Target, a putative Xre family DNA-binding protein from Actinomycetota: MDELAAARRRQGLSQTLVAARMGTSQSAVARLERGDLDPRLSTLERYAQAVGQTVDWQVRPPPETT

Starting nanobody, numbered sequentially along the chain: QVQLVESGGALVQPGGSLRLSCAASGFDISTSYMRWYRQAPGKEREWVAAISSSGGRTTYEDSVKGRFTISRDDARNTVYLQMNSLKPEDTAVYYCAALTITSDPSTNTIRFTLHWGQGTQVTVSS

Backbone model:
Amino acid sequence: MDELAAARRRQGLSQTLVAARMGTSQSAVARLERGDLDPRLSTLERYAQAVGQTVDWQVRPPPETT
Amino acid sequence: QVQLVESGGALVQPGGSLRLSCAASGFDISTSYMRWYRQAPGKEREWVAAISSSGGRTTYEDSVKGRFTISRDDARNTVYLQMNSLKPEDTAVYYCAALTITSDPSTNTIRFTLHWGQGTQVTVSS
Repeated sequence: MDELAAARRRQGLSQTLVAARMGTSQSAVARLERGDLDPRLSTLERYAQAVGQTVDWQVRPPPETT
Repeated sequence: QVQLVESGGALVQPGGSLRLSCAASGFDISTSYMRWYRQAPGKEREWVAAISSSGGRTTYEDSVKGRFTISRDDARNTVYLQMNSLKPEDTAVYYCAALTITSDPSTNTIRFTLHWGQGTQVTVSS
């Protein structure tokens, strides 16, 4: 569910520190983690990088077209 | 397994309205970022509308703002796109997409998975 916050907490990072690394506000990070934003994909990547995580993108086609 | 099935595409006249549906299975839409995209012939797929995982925020591409409304029904696990004041430029295959997020502590990885439906054709022509 709240996979972004779980990754941040496992790294021992505060929302404030992650926000600083992303160049945004702590409230924006909190909203992102709660699912209250419509983030761009680049925003999600910047979050992952700010928490020191490798980013893995997967694209799944519909079953009937594979 | 995750599956998205779009429906509701049709041929309509300019100025008409359609409501598209995206029925989801294999996951709960309230845990995902749900989006609509479209692809016109010979063009790249473009983002149209999004609804936050909490459901409290909706966003739209500028060319559809004020005409299209994304919504969801958590009890039916379904996302909708209400399209009003349709124009020929809206002609496209419309795709529902779900962005899911998982983390893997063993590989220090956050995985973003973008799931696509098969699409539904919307044609706006007189």

None of these binders has been made or assayed; all structures and binding effects are predictions.

## Mutant 1

The binder receives Arg35Leu, Thr102Ser, Asn108Asp and Ile110Phe. In the parent, Arg35 forms a salt bridge with target Asp38, Thr102 grazes target Glu3, Asn108 hydrogen-bonds to target Gln11 and Gln53, and Ile110 rests against target Leu4, Ala7 and Ala48.

The result is a predicted loss, so the parent stays. No reliable pose emerges, though removing the salt bridge may contribute.

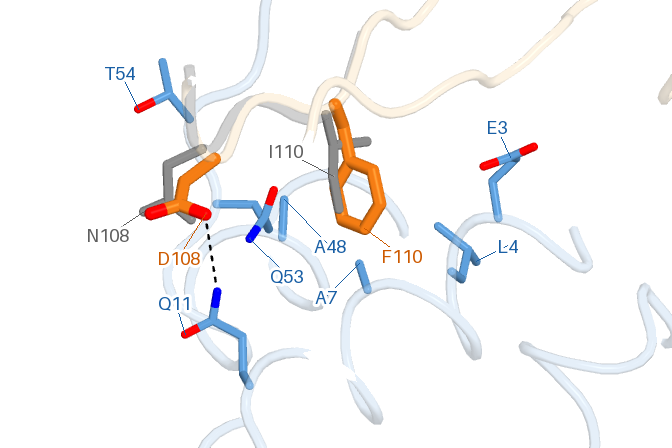
Ile110Phe and Asn108Asp near target Leu4, Gln11 and Gln53, with old side chains gray, new ones orange and target residues blue. The close-ups each come from a single predicted structure, whose polar contacts are dashed; only those that persist from model to model count as bonds in the text.

## Mutant 2

Ser52Thr, Ser53Tyr and Ser54Gly replace three CDR2 serines that hydrogen-bond to target Gly35. Leu114Glu changes a CDR3 residue whose backbone pairs with target Gln58 and Arg60.

This mutant is predicted to bind better and becomes the parent. Thr52 lies along target residues 36–38, Tyr53 hydrogen-bonds to target Asp2 and contacts Arg34, Gly54 keeps its backbone bond, and Glu114 meets target Trp57. The added reach may help, but no mutation is isolated here.

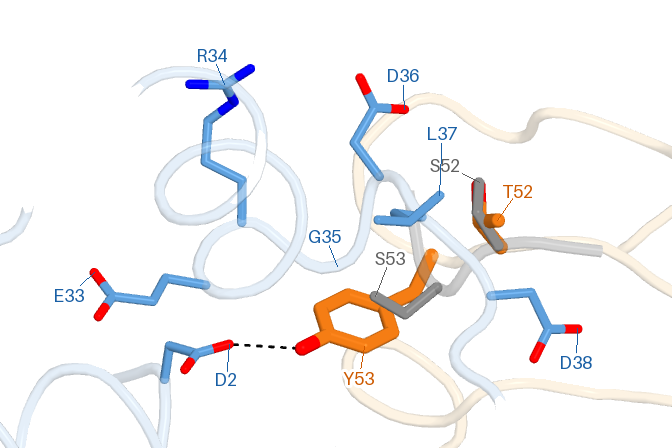
Ser52Thr and Ser53Tyr beside target Asp2 and residues 33–38.

## Mutant 3

Arg35Tyr replaces the partner of target Asp38, and Pro105Trp enlarges a residue resting on target Arg10.

Predicted affinity is far lower, and both are dropped. The binder cannot be placed confidently; lost charge pairing or added bulk could be responsible.

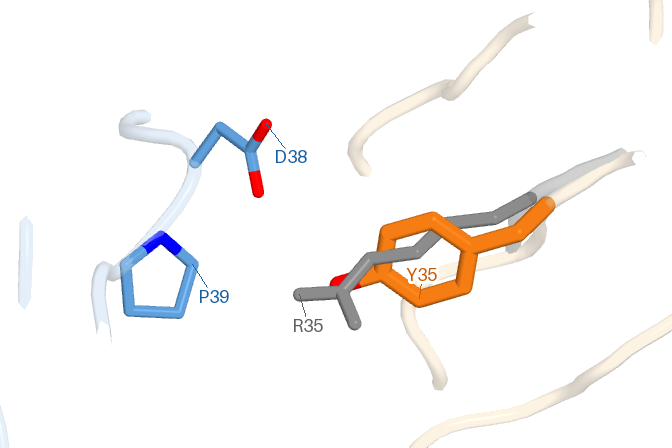
Arg35Tyr beside target Asp38 and Pro39.

## Mutant 4

Tyr33Phe alters a residue that covers target Leu37 to Pro39 and hydrogen-bonds to the Leu37 backbone. Tyr53Pro removes the partner of target Asp2.

The mutant is inferior by the score and is discarded. Both new residues touch target Met1, and binder Gly54 loses its bond to target Gly35. Neither replacement has a hydroxyl, which probably weakens the polar contacts.

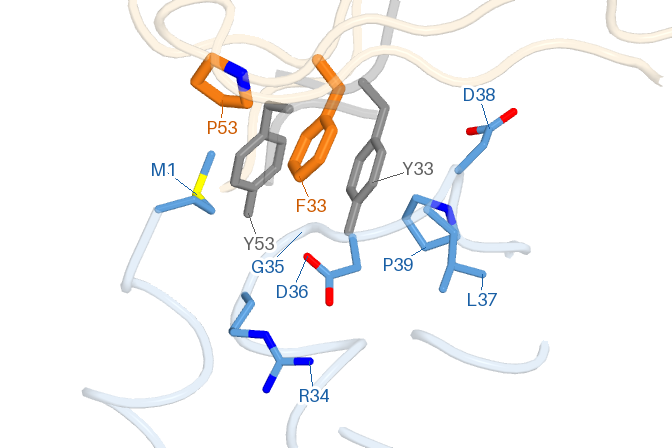
Tyr33Phe and Tyr53Pro near target Met1 and residues 34–39.

## Mutant 5

Thr52Tyr enlarges the residue facing target residues 36–38. Ile110Gln puts an amide where isoleucine meets target Leu4, Ala7, Tyr47 and Ala48.

A large predicted loss leaves the parent in place. With no dependable pose, crowding at the loop and polarity in a hydrophobic patch are only possible explanations.

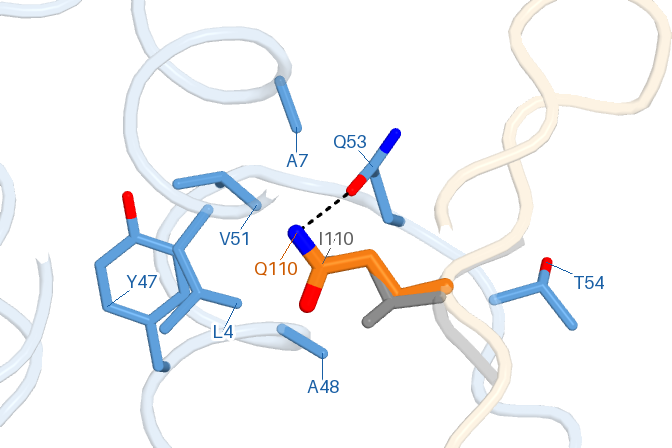
Ile110Gln among target Leu4, Ala7, Tyr47 and Ala48.

## Mutant 6

Thr52Tyr, facing the same loop, now comes with Ile101Asn, Asn108Gln and His115Tyr. Ile101 contacts target Glu3 and Leu4, Asn108 pairs backbones with target Thr54, and His115 brushes target Arg60.

The predicted effect is strongly negative, and nothing is kept. The complex is too uncertain to reveal a cause.

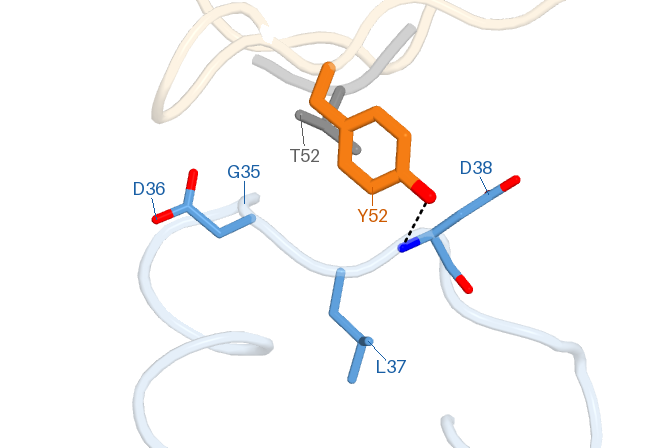
Thr52Tyr against target Gly35 to Asp38.

## Mutant 7

The mutations are Tyr53Pro, Gly55Ser, Pro105Ala and Glu114Leu. The old residues meet target Asp2, Asp36 (lightly), Arg10 and Trp57, respectively.

Predicted affinity is lower, so the parent remains. Ser55 gains a hydrogen bond to target Asp36 and Ala105 still touches target Arg10. However, Pro53 and Leu114 give up target Asp2 and Trp57, which may outweigh the new bond.

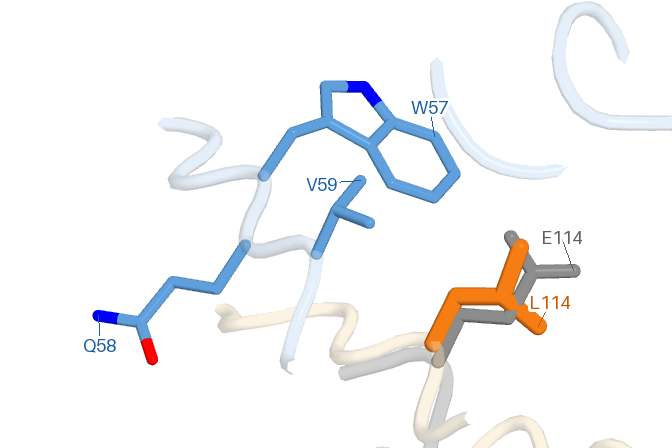
Glu114Leu beside target Trp57, Gln58 and Val59.

## Mutant 8

Thr52Asn, Ile101Leu, Thr102Asp and Ile110Thr come together. Thr52 lies on target residues 36–38, both isoleucines touch target Leu4, and Thr102 skims target Glu3.

The mutant is predicted to bind far worse and is set aside. No pose is trustworthy, but an acid near target Glu3 and less hydrophobic surface at binder position 110 are plausible costs.

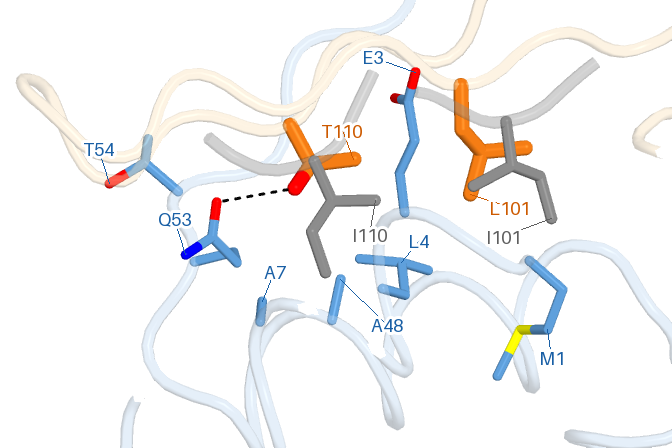
Ile110Thr and Ile101Leu near target Glu3, Leu4 and Ala48.

## Mutant 9

Thr52Asn alone changes the residue lying against target Asp36, Leu37 and Asp38.

The predicted effect is negative, and threonine stays. Asn52 bonds to the backbone of target Asp36 and touches Gly35, but leaves Asp38. Compact, branched threonine may fit this loop better.

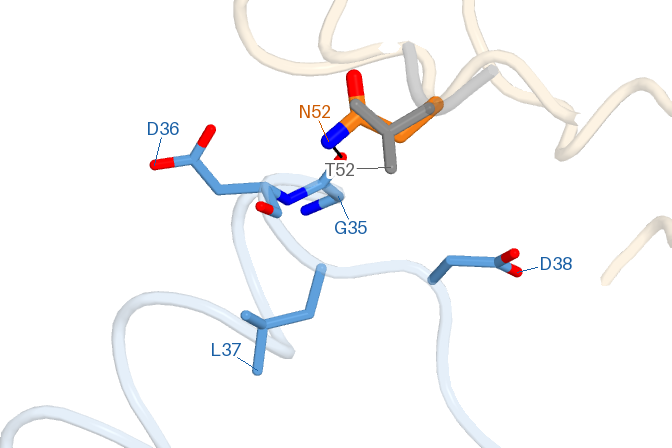
Thr52Asn against target Gly35 to Asp38.

## Mutant 10

Thr52Ser, Tyr53Pro, Pro105Ala and Glu114Ile alter residues that contact target Asp38, Asp2, Arg10 and Trp57, respectively.

By the score this combination is far inferior, and it is dropped. There is no credible pose from which to explain the size of the loss.

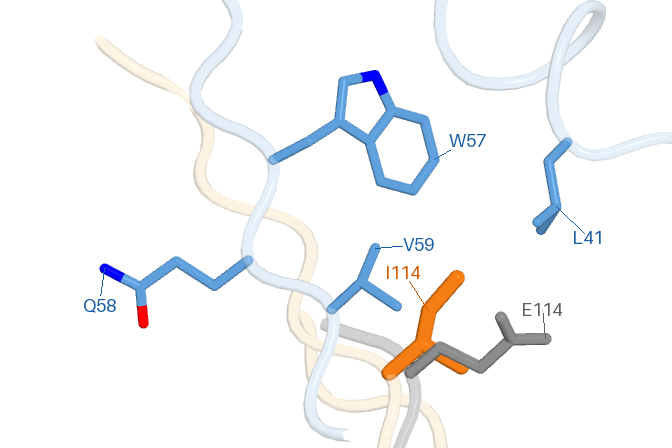
Glu114Ile near target Leu41, Trp57 and Val59.

## Mutant 11

Tyr53Ser removes the side chain that bonds to target Asp2 and leans on target Arg34 and Gly35.

It is predicted to bind worse, so tyrosine remains. Ser53 only grazes target Arg34, and binder Gly54 loses its backbone bond. This single mutation suggests that tyrosine's reach matters, since serine also carries a hydroxyl.

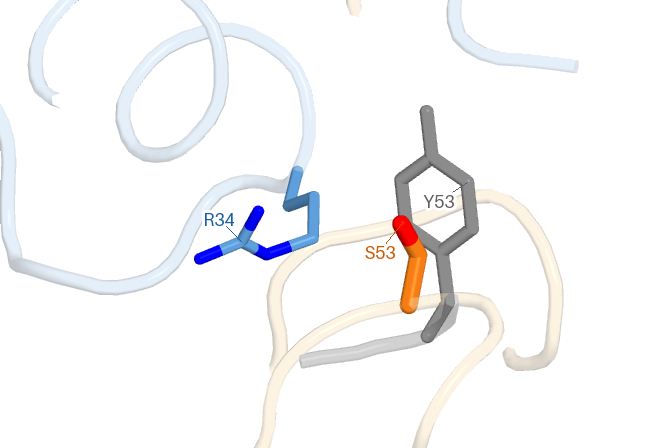
Tyr53Ser near target Arg34, with the old binder laid onto the new pose.

## Mutant 12

Phe112Val shrinks a side chain touching target Leu4, Leu44, Val55 and Trp57. His115Asp places an acid where histidine scarcely meets target Arg60.

A predicted gain makes this the parent. Val112 keeps the backbone pairing and contacts with target Leu44 and Trp57, while Asp115 forms a salt bridge with target Arg60. Either the charge pair or valine's preference for strands could contribute.

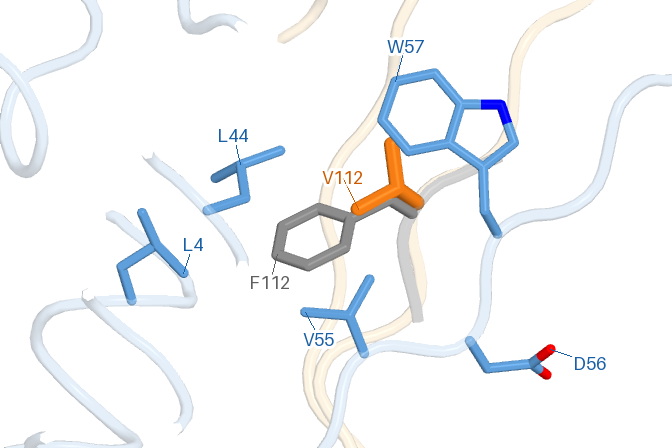
Phe112Val among target Leu4, Leu44, Val55 and Trp57.

## Mutant 13

Thr52Asp adds a charge where threonine hydrogen-bonds to target Asp36 and touches Leu37.

Predicted affinity is lower, and the mutation is discarded. Asp52 loses that bond and the Leu37 contact, and its closeness to target Asp36 suggests repulsion.

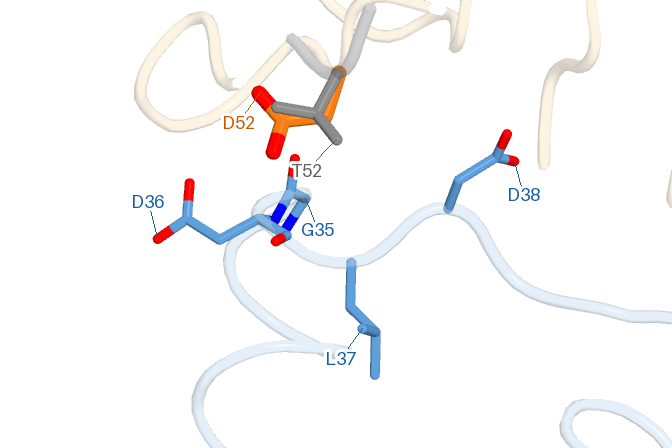
Thr52Asp beside target Asp36, Leu37 and Asp38.

## Mutant 14

Thr113Asp changes a residue resting against target Arg60.

The mutant is superior by the score and becomes the parent. Asp113 adds a salt bridge to that arginine, and binder Glu114 hydrogen-bonds to target Trp57. These apparently outweigh a cost at binder Arg111, which loses its bridge to target Asp56 and approaches the like-charged Arg60.

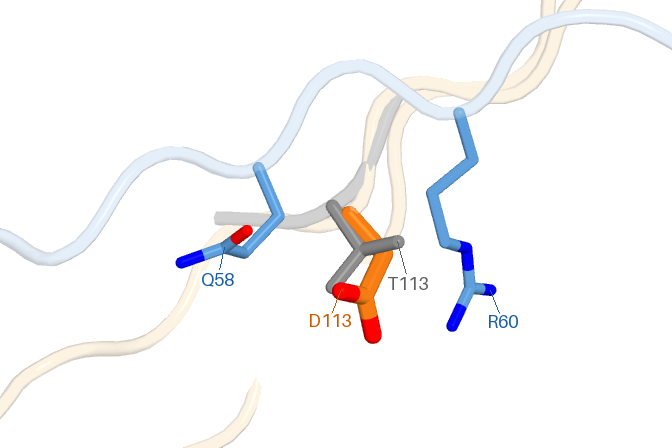
Thr113Asp beside target Gln58 and Arg60.

## Mutant 15

Tyr33Thr, Tyr53Ser, Gly55Lys and Ile101Tyr are combined. Tyr33, Tyr53 and Gly55 hydrogen-bond to target Leu37, Asp2 and Asp36, respectively, and Ile101 touches target Leu4 and Leu44.

The predicted loss is large, and none is kept. All three bonds disappear, and Tyr101 trades target Leu4 for Met1. Removing two aromatic rings from the target loop probably contributes.

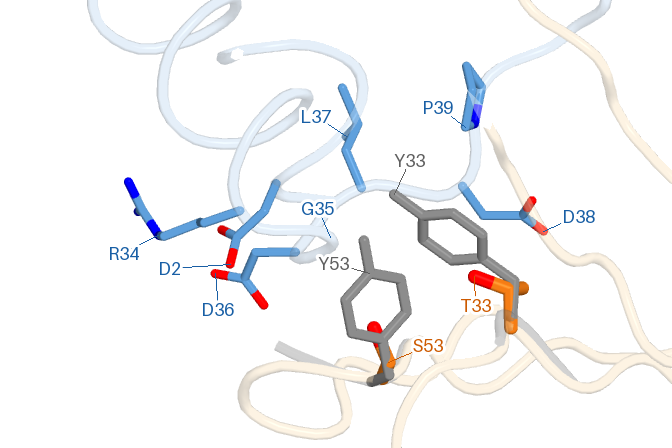
Tyr33Thr and Tyr53Ser near target Asp2 and residues 34–39.

## Mutant 16

Asp115His reverts one of the two acids paired with target Arg60.

Predicted affinity is essentially unchanged, and the parent keeps Asp115. His115 still touches the arginine but forms no salt bridge. With binder Asp113 present, a second acid may be dispensable.

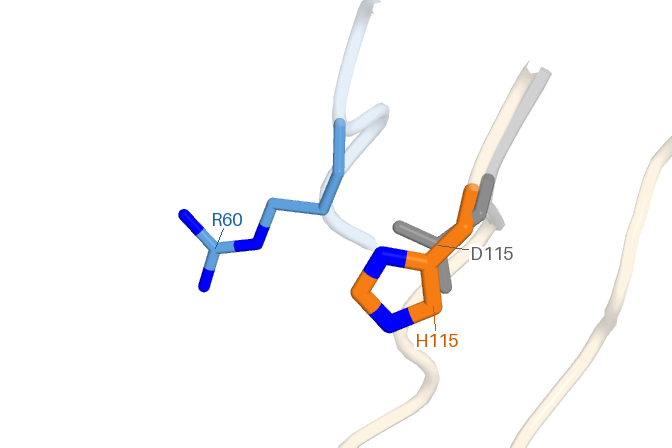
Asp115His beside target Arg60.

## Mutant 17

Arg57Thr removes a positive charge near target Arg31. Val112Phe restores the ring where valine touches target Trp57.

The pair is predicted to bind worse and is dropped. Thr57 hydrogen-bonds to target Asp36, and Phe112 adds contacts with target Leu41 and Leu44. These seemingly favorable contacts do not explain the result, although it agrees with mutant 12 in pointing toward valine.

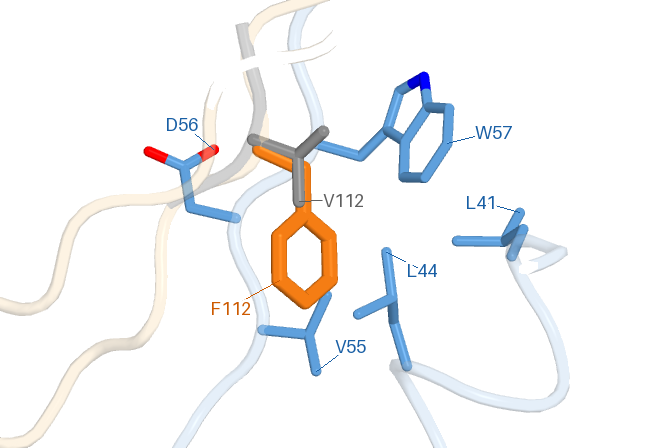
Val112Phe among target Leu41, Leu44 and Trp57.

## Mutant 18

Thr52Arg places a long, positive side chain where threonine bonds to target Asp36 and contacts Leu37 and Asp38.

The predicted effect is negative, so threonine stays. Arg52 loses the bond and both contacts and comes near target Arg31. Its length and like-charge repulsion probably count against it.

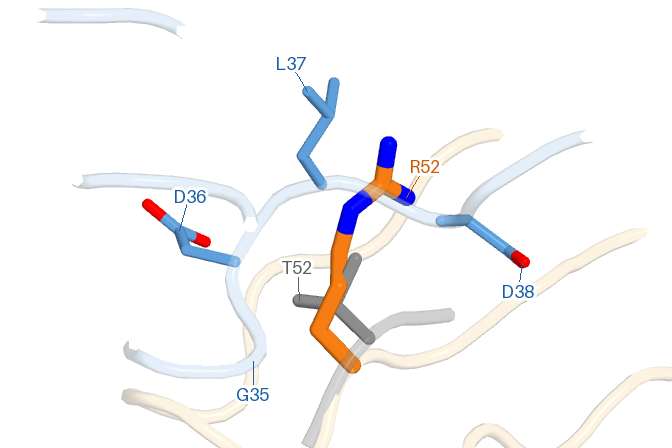
Thr52Arg against target Gly35 to Asp38.

## Overall design

The best design is mutant 14: QVQLVESGGALVQPGGSLRLSCAASGFDISTSYMRWYRQAPGKEREWVAAITYGGGRTTYEDSVKGRFTISRDDARNTVYLQMNSLKPEDTAVYYCAALTITSDPSTNTIRVDEDWGQGTQVTVSS

It carries Ser52Thr, Ser53Tyr, Ser54Gly, Phe112Val, Thr113Asp, Leu114Glu and His115Asp. Its predicted affinity is far higher than that of the start, with moderate confidence in the modelled interface.

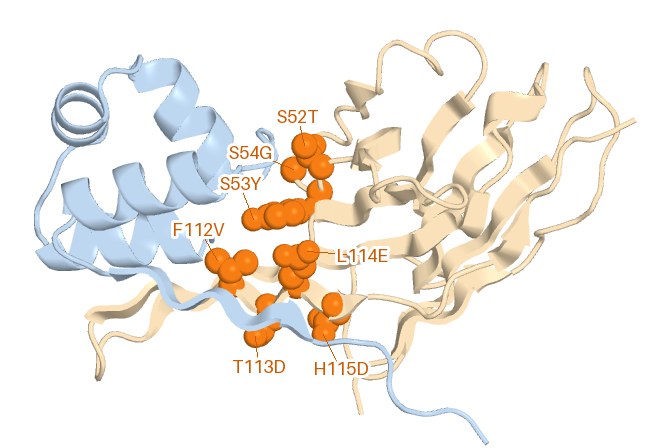
The final complex, with the target pale blue, the binder pale orange and side chains that differ from the start as orange spheres.

## What the target wants

The predictions favor a CDR3 strand, binder residues 108–116, paired through its backbone with target Thr54 to Arg60. Along it they favor an acid at 113 facing target Arg60, after which an acid at 115 appears optional. Hydrophobic Ile101 and Ile110 near target Leu4, and Val112 and Glu114 beside target Trp57, are supported only by combined mutations.

At the target's 35–39 loop, single mutations favor compact, neutral threonine at binder position 52 and tyrosine at 53, long enough to reach target Asp2. Combined mutations also suggest keeping binder Tyr33 over the loop and binder Arg35 paired with target Asp38.

The predictions argue against asparagine or charged residues at 52 and serine at 53. Less directly, they disfavor tyrosine at 52, proline at 53, and polar or aromatic replacements at 110.